Antibody side chains against a bacterial CPCC domain protein

A loop tyrosine, with a phenylalanine on one side and two glycines on the other, marks the site we are studying. Our target is a bacterial cysteine-rich CPCC domain-containing protein, and our binder is an antibody Fv. Every structure and outcome here is computed, and none has been confirmed by experiment.

Target sequence: MMKKGEYLCPCCMNYSLSTEREYEVCSICGWEDDPVQFDDPDFYGGANQMSLNDARKCFEKYTNINCKKIKA

Starting design: VH: EVQLVESGGGLVQPGRSLRLSCTASGFTFSDYNMSWVRQAPGKGLEWVAEIRNLILNYHTEYAESVKGRFTISRDDSKSIVYLQMNSLRTEDTALYYCTRVSRLKRKRGGQKSLAMDVWGKGTTVTVSS VL: DIQMTQSPSSVSASVGDRVTITCRASQSIDYILNWYQQKPGKAPKLLIYAASSLQSGVPSRFSGSGSGTDFTLTISSLQPEDFASYFCQQAYKPPWTFGGGTKVEME

In silico complex, binder last:
Amino acid sequence: MMKKGEYLCPCCMNYSLSTEREYEVCSICGWEDDPVQFDDPDFYGGANQMSLNDARKCFEKYTNINCKKIKA
Amino acid sequence: EVQLVESGGGLVQPGRSLRLSCTASGFTFSDYNMSWVRQAPGKGLEWVAEIRNLILNYHTEYAESVKGRFTISRDDSKSIVYLQMNSLRTEDTALYYCTRVSRLKRKRGGQKSLAMDVWGKGTTVTVSS
Amino acid sequence: DIQMTQSPSSVSASVGDRVTITCRASQSIDYILNWYQQKPGKAPKLLIYAASSLQSGVPSRFSGSGSGTDFTLTISSLQPEDFASYFCQQAYKPPWTFGGGTKVEME
């Protein structure tokens, strides 16, 4: 899905990517757009420290994919 | 200087238990996933179990042949991985290797993948009546 | 489970020979295939990860290729220290599975 030359980040769902399936790092949540992890959301062995499904859960809970509260 | 040293192997009768230990040094142990791979005498390599790091919530996975009988665990404060082996069978006889699993960047592109880039020398488990 | 079929099971070769070993996965594993070398009485050593990337310290005579289901390890000019067993391994999804191994021995 493309809007003004931007693609949807599969982790945080913001239009933060300029390409698709090219290992671009989302400027908002930090997810690296690994196509193997996109096609298999439970695959944890790719570019990111965790699977896409795990990263989605961490972003929902902590607004980051490190799965930790952000220090003040 | 990165090193993995296994211990705890031995000769045991079928149905008995053993606990293997793997002591890590020379790297930040808590950053890595760890696994056990075994090799029966004169045979190939068989993955046994893995335990992931804290970021992956210490999640464990097991080969079907050992599921329910073996338990992998880790103590990050001591840099040790354990393999508790219960209800041992003769087919569990093997040299057991501890391995470090690293996320390595492919030379071409931005792709990364997991590989067992450090291996210990192994500890022998013999299950015999 | 992803089955890894490795061939040949053994190769007799001389120093200087080109040696090719193949590995086939029972389903697509993209590029997520590793190669290990094991000398007699020693632990395995990582040679190649992600199908084609050489691990640090591995000589350039080793190369890997393939994606999807078919993969190849090539030794362009066999050296005396290359007589060993070689194993492919998929790292796409658990259970992590190895090929049956290829023993490269002196002719």

Numbering runs sequentially along each chain, with no antibody scheme. Binder residues carry the label VH or VL, and unlabelled residues belong to the target.

At the start, Y44 is surrounded by VH E50, VH R52, VH L56, VH L114 and VL W96, while F43 rests against VL I32 and VL Y92. The third VH loop reaches Y23, E32 and the stretch from Y44 to Q49. Each step changes the parent, meaning the best design so far, and is carried forward only if it improves on it.

Q: Following G to K at VH position 110, how does the binder compare with the parent?

A: It is predicted to bind better, and becomes the parent. Glycine only grazes Y23 and E32, whereas lysine lies against Y23, probably offering the ring its long carbon stem. VH N53 also gains a hydrogen bond to Q49.

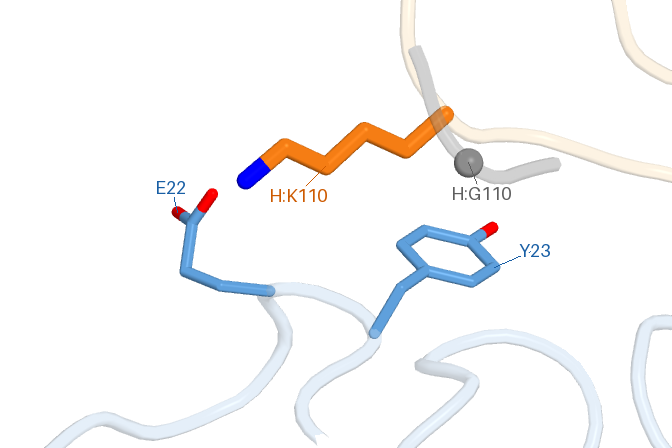
G to K at VH position 110 beside E22 and Y23, with the old side chain gray, the new one orange and target residues blue. Throughout, dashed lines are the polar contacts of just the one model drawn; the discussion ignores those that don't recur across predictions.

Q: Is R to S at VH position 103 affinity-enhancing, affinity-reducing or affinity-neutral?

A: Strongly affinity-reducing, by prediction. Arginine hydrogen-bonds to the G46 backbone and leans on A47 and Q49. Serine is presumably too short to do this, and the complex cannot be modelled reliably.

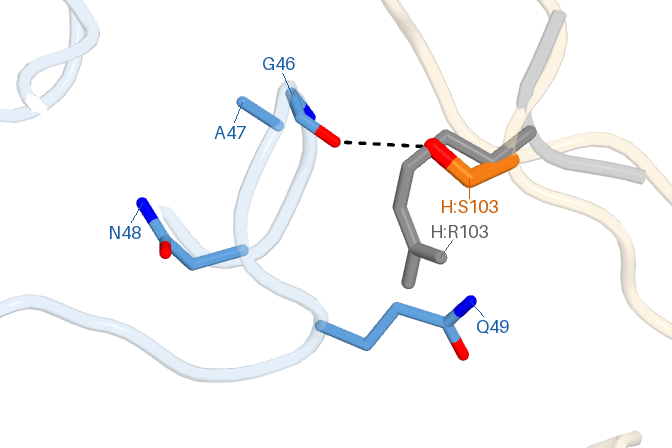
R to S at VH position 103, with G46 through Q49.

Q: If we change N to D at VH position 53, does the binder hold on any differently?

A: Not really; the computed hold is about the same, so the parent stays. Aspartate makes no consistent contact, which suggests that asparagine's hydrogen bond to Q49 is worth little.

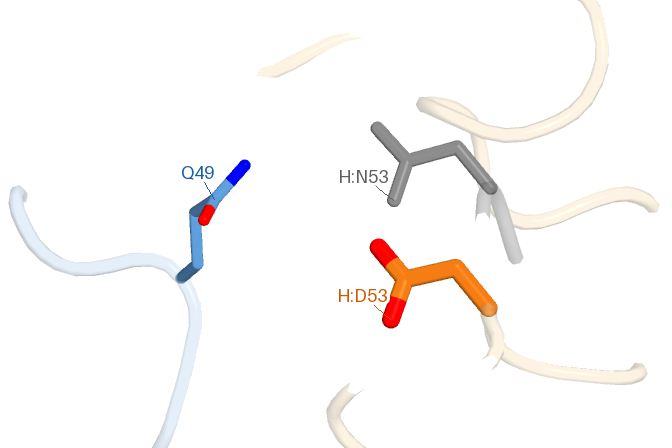
N to D at VH position 53, with Q49.

Q: After E to Y at VH position 50 and Q to L at VH position 111, how does binding compare?

A: It is predicted to be far worse. In the parent, the glutamate hydrogen-bonds to Y44 and the glutamine rests on Y23. The variant has no dependable placement, and we cannot divide the blame.

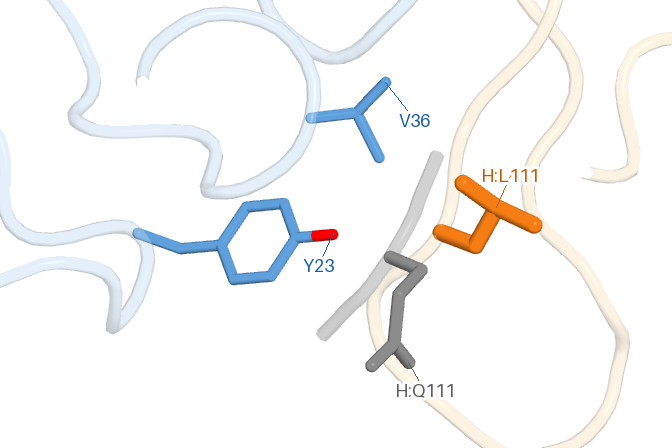
Q to L at VH position 111, with Y23 and V36.

Q: How would you categorise L to N at VH position 56 together with A to F at VL position 91?

A: Affinity-enhancing in the model, so both are kept. At VH 56, leucine's packing against Q49 and M50 gives way to a hydrogen bond with the Q49 backbone, and VH R103 gains a bond to Q49. VL 91 only brushes F43 either way. The new bonds may explain the gain, but neither change is isolated.

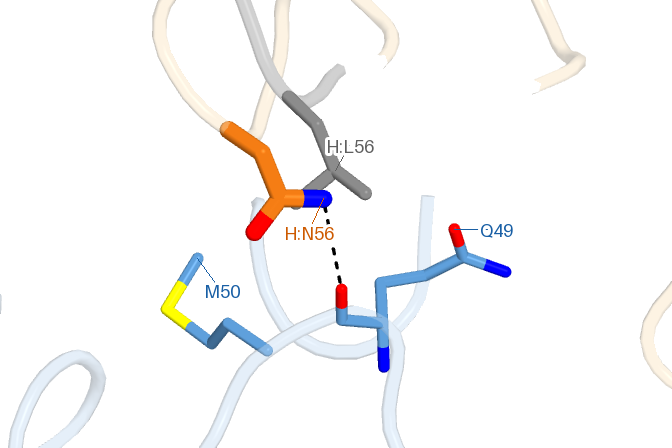
L to N at VH position 56, with Q49 and M50.

Q: Does the hold shift with N to W at VH position 33 and R to Y at VH position 52?

A: Yes, it is predicted to loosen. Asparagine hardly reaches Y44, while arginine packs against it and hydrogen-bonds to it. Both new rings contact Y44, but that bond goes, as do the Y44 contacts of VH E50, VH L114 and VL W96. The pocket may be overcrowded.

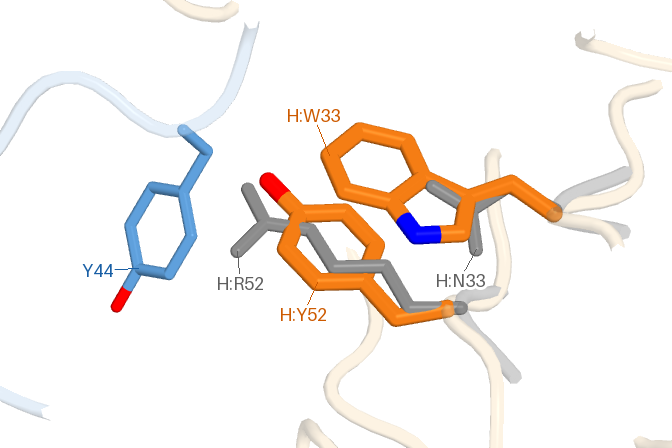
R to Y at VH position 52 and N to W at VH position 33, with Y44.

Q: Following R to I at VH position 52, how does the binder compare?

A: It is expected to bind worse. Isoleucine keeps neither arginine's bond to Y44 nor its packing, probably for lack of reach and a polar tip. VH I55 also leaves Q49.

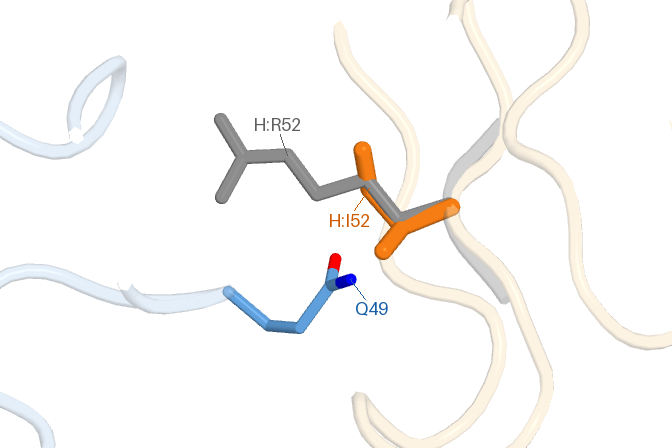
R to I at VH position 52, with Q49 and the old binder laid onto the new pose.

Q: Enhancing, reducing or neutral: which is E to Q at VH position 50?

A: Roughly neutral for predicted affinity, so glutamate stays. Both side chains hydrogen-bond to Y44, suggesting that the negative charge is dispensable.

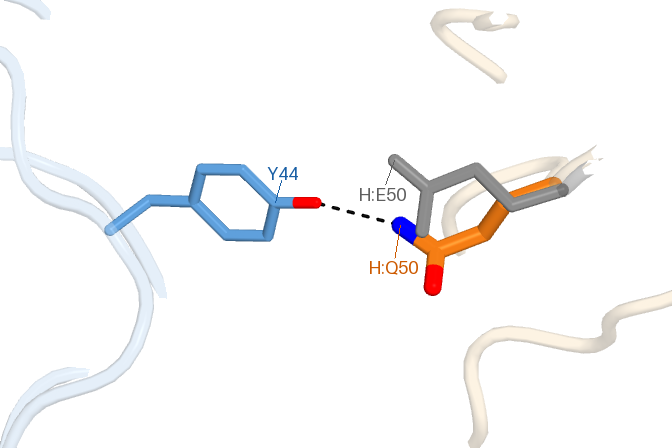
E to Q at VH position 50, with Y44.

Q: If we change R to Y at VH position 103, is the hold any different?

A: Yes, the computed hold is far weaker. Arginine bonds to the backbone of Y44, G46 and N48, bonds to Q49, and lies against A47 and Q49. Tyrosine yields no trustworthy pose; its single hydroxyl is unlikely to replace so many donors.

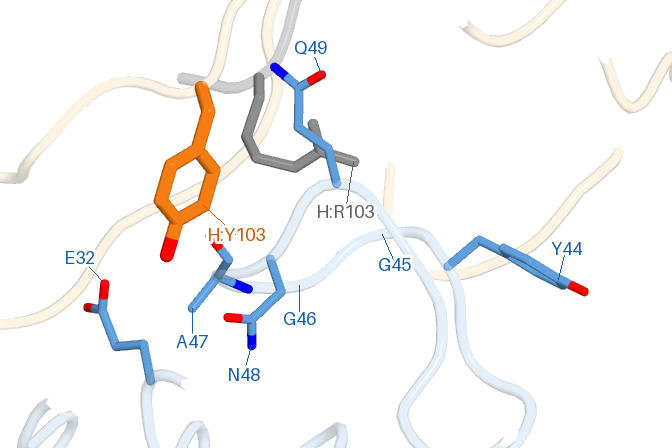
R to Y at VH position 103, with E32 and Y44 through Q49.

Q: How does binding compare after L to T at VH position 114?

A: It is predicted to be far worse. Leucine covers Y44 and G45, and with threonine the binder's placement becomes uncertain. A smaller, more polar side chain probably leaves that surface unfilled.

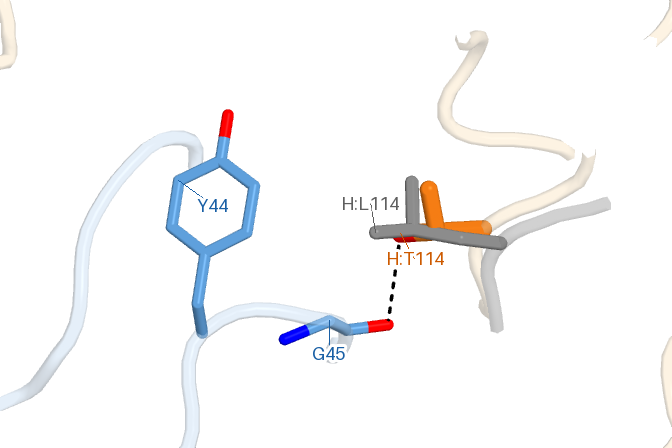
L to T at VH position 114, with Y44 and G45.

Q: Which category fits D to Y at VL position 30?

A: Affinity-enhancing, as modelled, and this is our new parent. Aspartate scarcely meets V36, a helix residue, while tyrosine settles against it. An aromatic ring plausibly suits valine better than a charge does. VH N53 loses its bond to Q49 along the way.

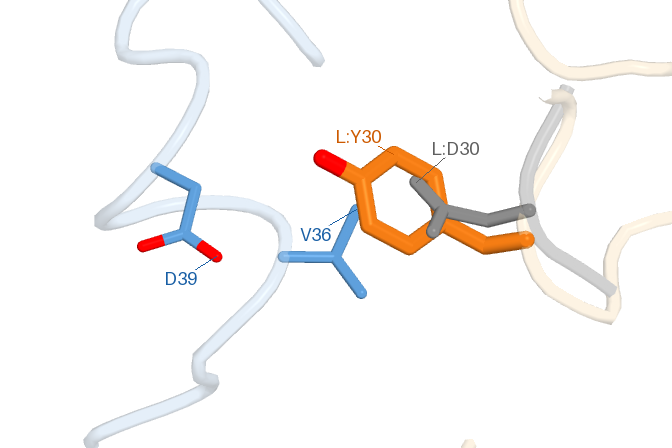
D to Y at VL position 30, with V36 and D39.

Q: Does the binder hold differently with R to I at VH position 103, S to L at VH position 113 and Y to D at VL position 92?

A: Yes, it loses much of its predicted hold. In the parent, the arginine bonds to the target loop's backbone, the serine skims G45, and the tyrosine bonds to D40 while resting on F43. No reliable pose emerges for the variant. Losing arginine could suffice, judging from earlier steps, but the other changes may contribute.

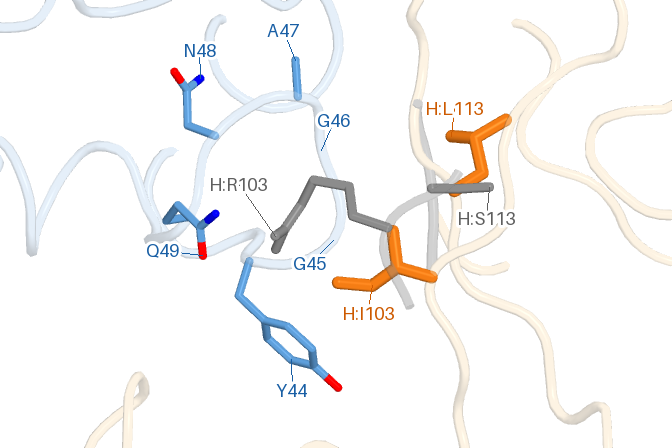
R to I at VH position 103 and S to L at VH position 113, with Y44 through Q49.

Q: Following I to V at VL position 32, F to A at VL position 91 and Y to L at VL position 92, how does the binder compare?

A: It is predicted to bind better, and all three carry forward. Valine and leucine preserve the packing against F43, though tyrosine's bond to D40 goes, and VL 91 remains marginal. VH E50 now packs against Y44, VH R52 forms a salt bridge with D54, and VH S113 bonds to G45 backbone to backbone. Meanwhile VH R103 leaves A47, VH K110 loses a bond to the E22 backbone, and VH K112 loses its salt bridge with E32. Smaller side chains may let the binder reseat, but no single change can take the credit.

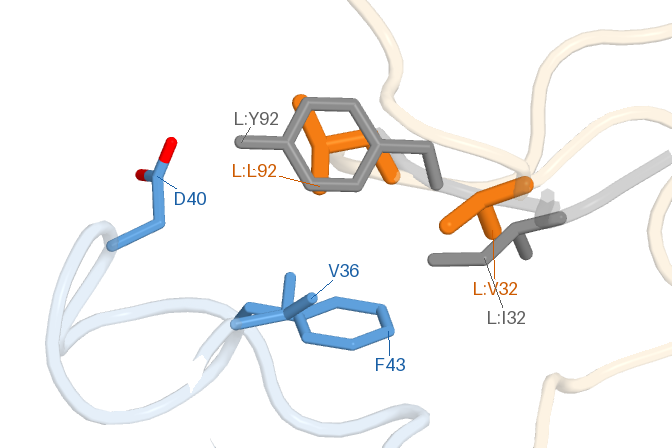
Y to L at VL position 92 and I to V at VL position 32, with V36, D40 and F43.

Q: How would you classify Y to K at VL position 30?

A: Sharply affinity-reducing, by computation. Tyrosine by now both rests on V36 and hydrogen-bonds to D40. Lysine keeps only the V36 contact, and a new contact between VH I55 and N66 does not compensate. The ring and hydroxyl apparently serve better than a positive charge, even near an aspartate.

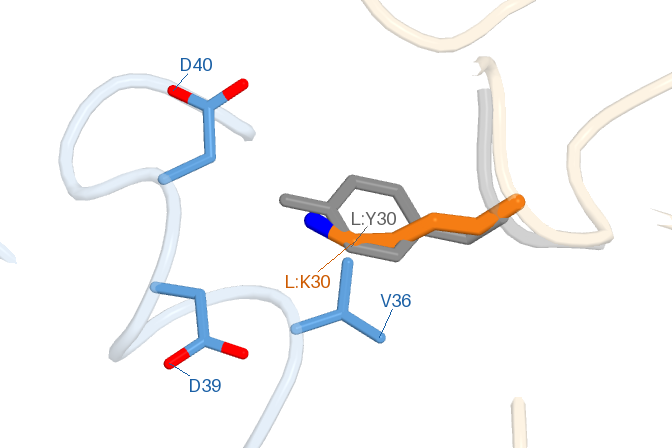
Y to K at VL position 30, with V36, D39 and D40.

Q: What happens to the hold with N to W at VH position 33, N to Y at VH position 56 and R to Q at VH position 103?

A: It is predicted to weaken greatly. All three new side chains gather against Q49, and VH 56 loses its backbone bond there. Glutamine bonds to the backbone of G46 and A47, where arginine reaches Y44, G46 and N48. VL Y31 gains contact with F43 and VL L92 with Y44, but VH E50 lets go of Y44 and VH R52 of D54. The causes remain entangled.

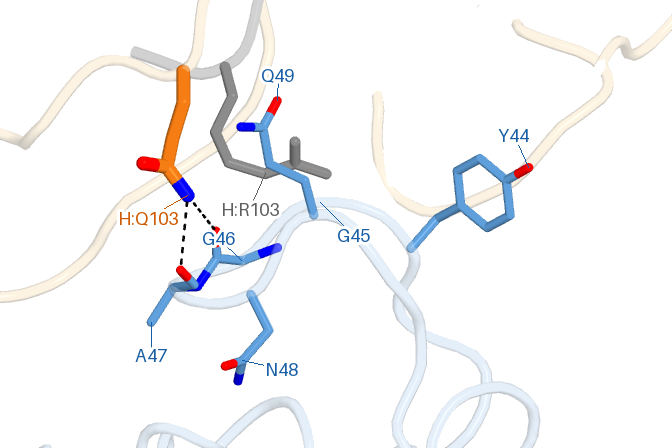
R to Q at VH position 103, with Y44 through Q49.

Q: After N to H at VH position 53 and R to L at VH position 103, how does binding compare?

A: It is expected to be far worse, with no dependable pose. The asparagine only grazes Q49, so the likelier cause is leucine, whose side chain can make none of arginine's hydrogen bonds.

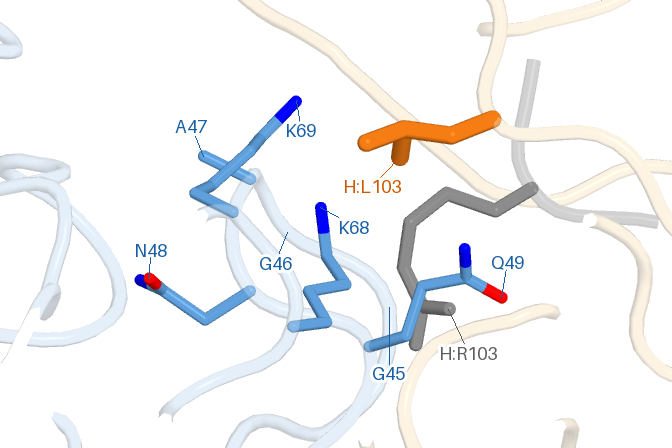
R to L at VH position 103, with G45 through Q49.

Q: Is N to Y at VH position 56, on its own, enhancing, reducing or neutral?

A: Affinity-reducing in the model. Tyrosine trades the Q49 backbone bond for packing against Y44, M50 and D54 and bonds to D54 and the S51 backbone. That looks richer, but the salt bridge from VH R52 to D54 disappears, along with packing by VH E50 on Y44 and VH I55 on M50. The ring may disturb more than it adds.

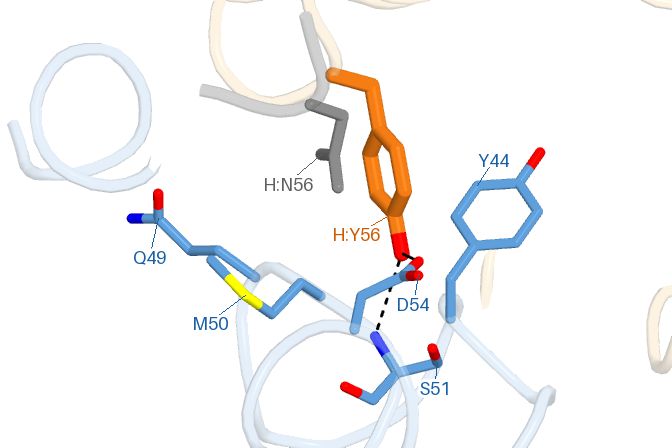
N to Y at VH position 56, with Y44, Q49, M50, S51 and D54.

Q: If we change K to E at VH position 112, does the binder hold on any differently?

A: Yes, its predicted hold falls steeply. Lysine touches A47, and glutamate touches both G46 and A47, so the local contacts do not explain it. Farther off, the D54 salt bridge breaks, and VH E50 and VL P94 stop packing against Y44. Repulsion from this acidic target is one possibility.

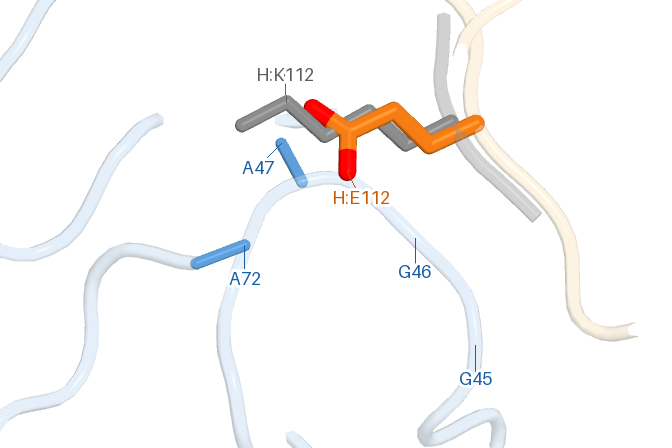
K to E at VH position 112, with G45, G46 and A47.

The best design overall comes from the step that changes VL positions 32, 91 and 92. It differs from the start by carrying VH N56, VH K110, VL Y30, VL V32 and VL L92, with VL 91 back to alanine. It is predicted to bind far better than the start, and its modelled interface is moderately confident.

Final design: VH: EVQLVESGGGLVQPGRSLRLSCTASGFTFSDYNMSWVRQAPGKGLEWVAEIRNLINNYHTEYAESVKGRFTISRDDSKSIVYLQMNSLRTEDTALYYCTRVSRLKRKRGKQKSLAMDVWGKGTTVTVSS VL: DIQMTQSPSSVSASVGDRVTITCRASQSIYYVLNWYQQKPGKAPKLLIYAASSLQSGVPSRFSGSGSGTDFTLTISSLQPEDFASYFCQQALKPPWTFGGGTKVEME

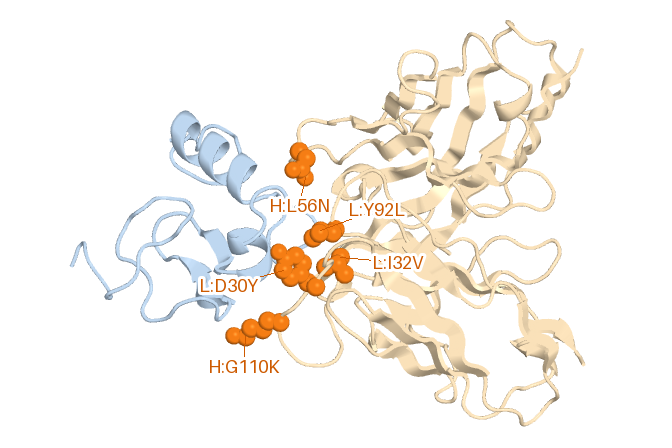
The whole final complex, with the target pale blue, the binder pale orange and side chains that differ from the start as orange spheres.

So what does this target want? The predictions favor arginine at VH 103, donating hydrogen bonds to the backbone of the Y44 to N48 loop; every variant lacking it fares far worse. Around Y44 they favor leucine at VH 114, arginine at VH 52, and a hydrogen-bonding glutamate or glutamine at VH 50. Toward the edges they favor tyrosine at VL 30 for V36 and D40, lysine at VH 110 for Y23, and a compact, polar asparagine at VH 56. Modest aliphatic side chains at VL 32 and VL 92 seem to suit F43, though that evidence comes from combined changes.

The predictions argue against acid at VH 112, charge at VL 30, a small polar residue at VH 114, and extra aromatic bulk around Y44, where new contacts can come at the expense of existing ones.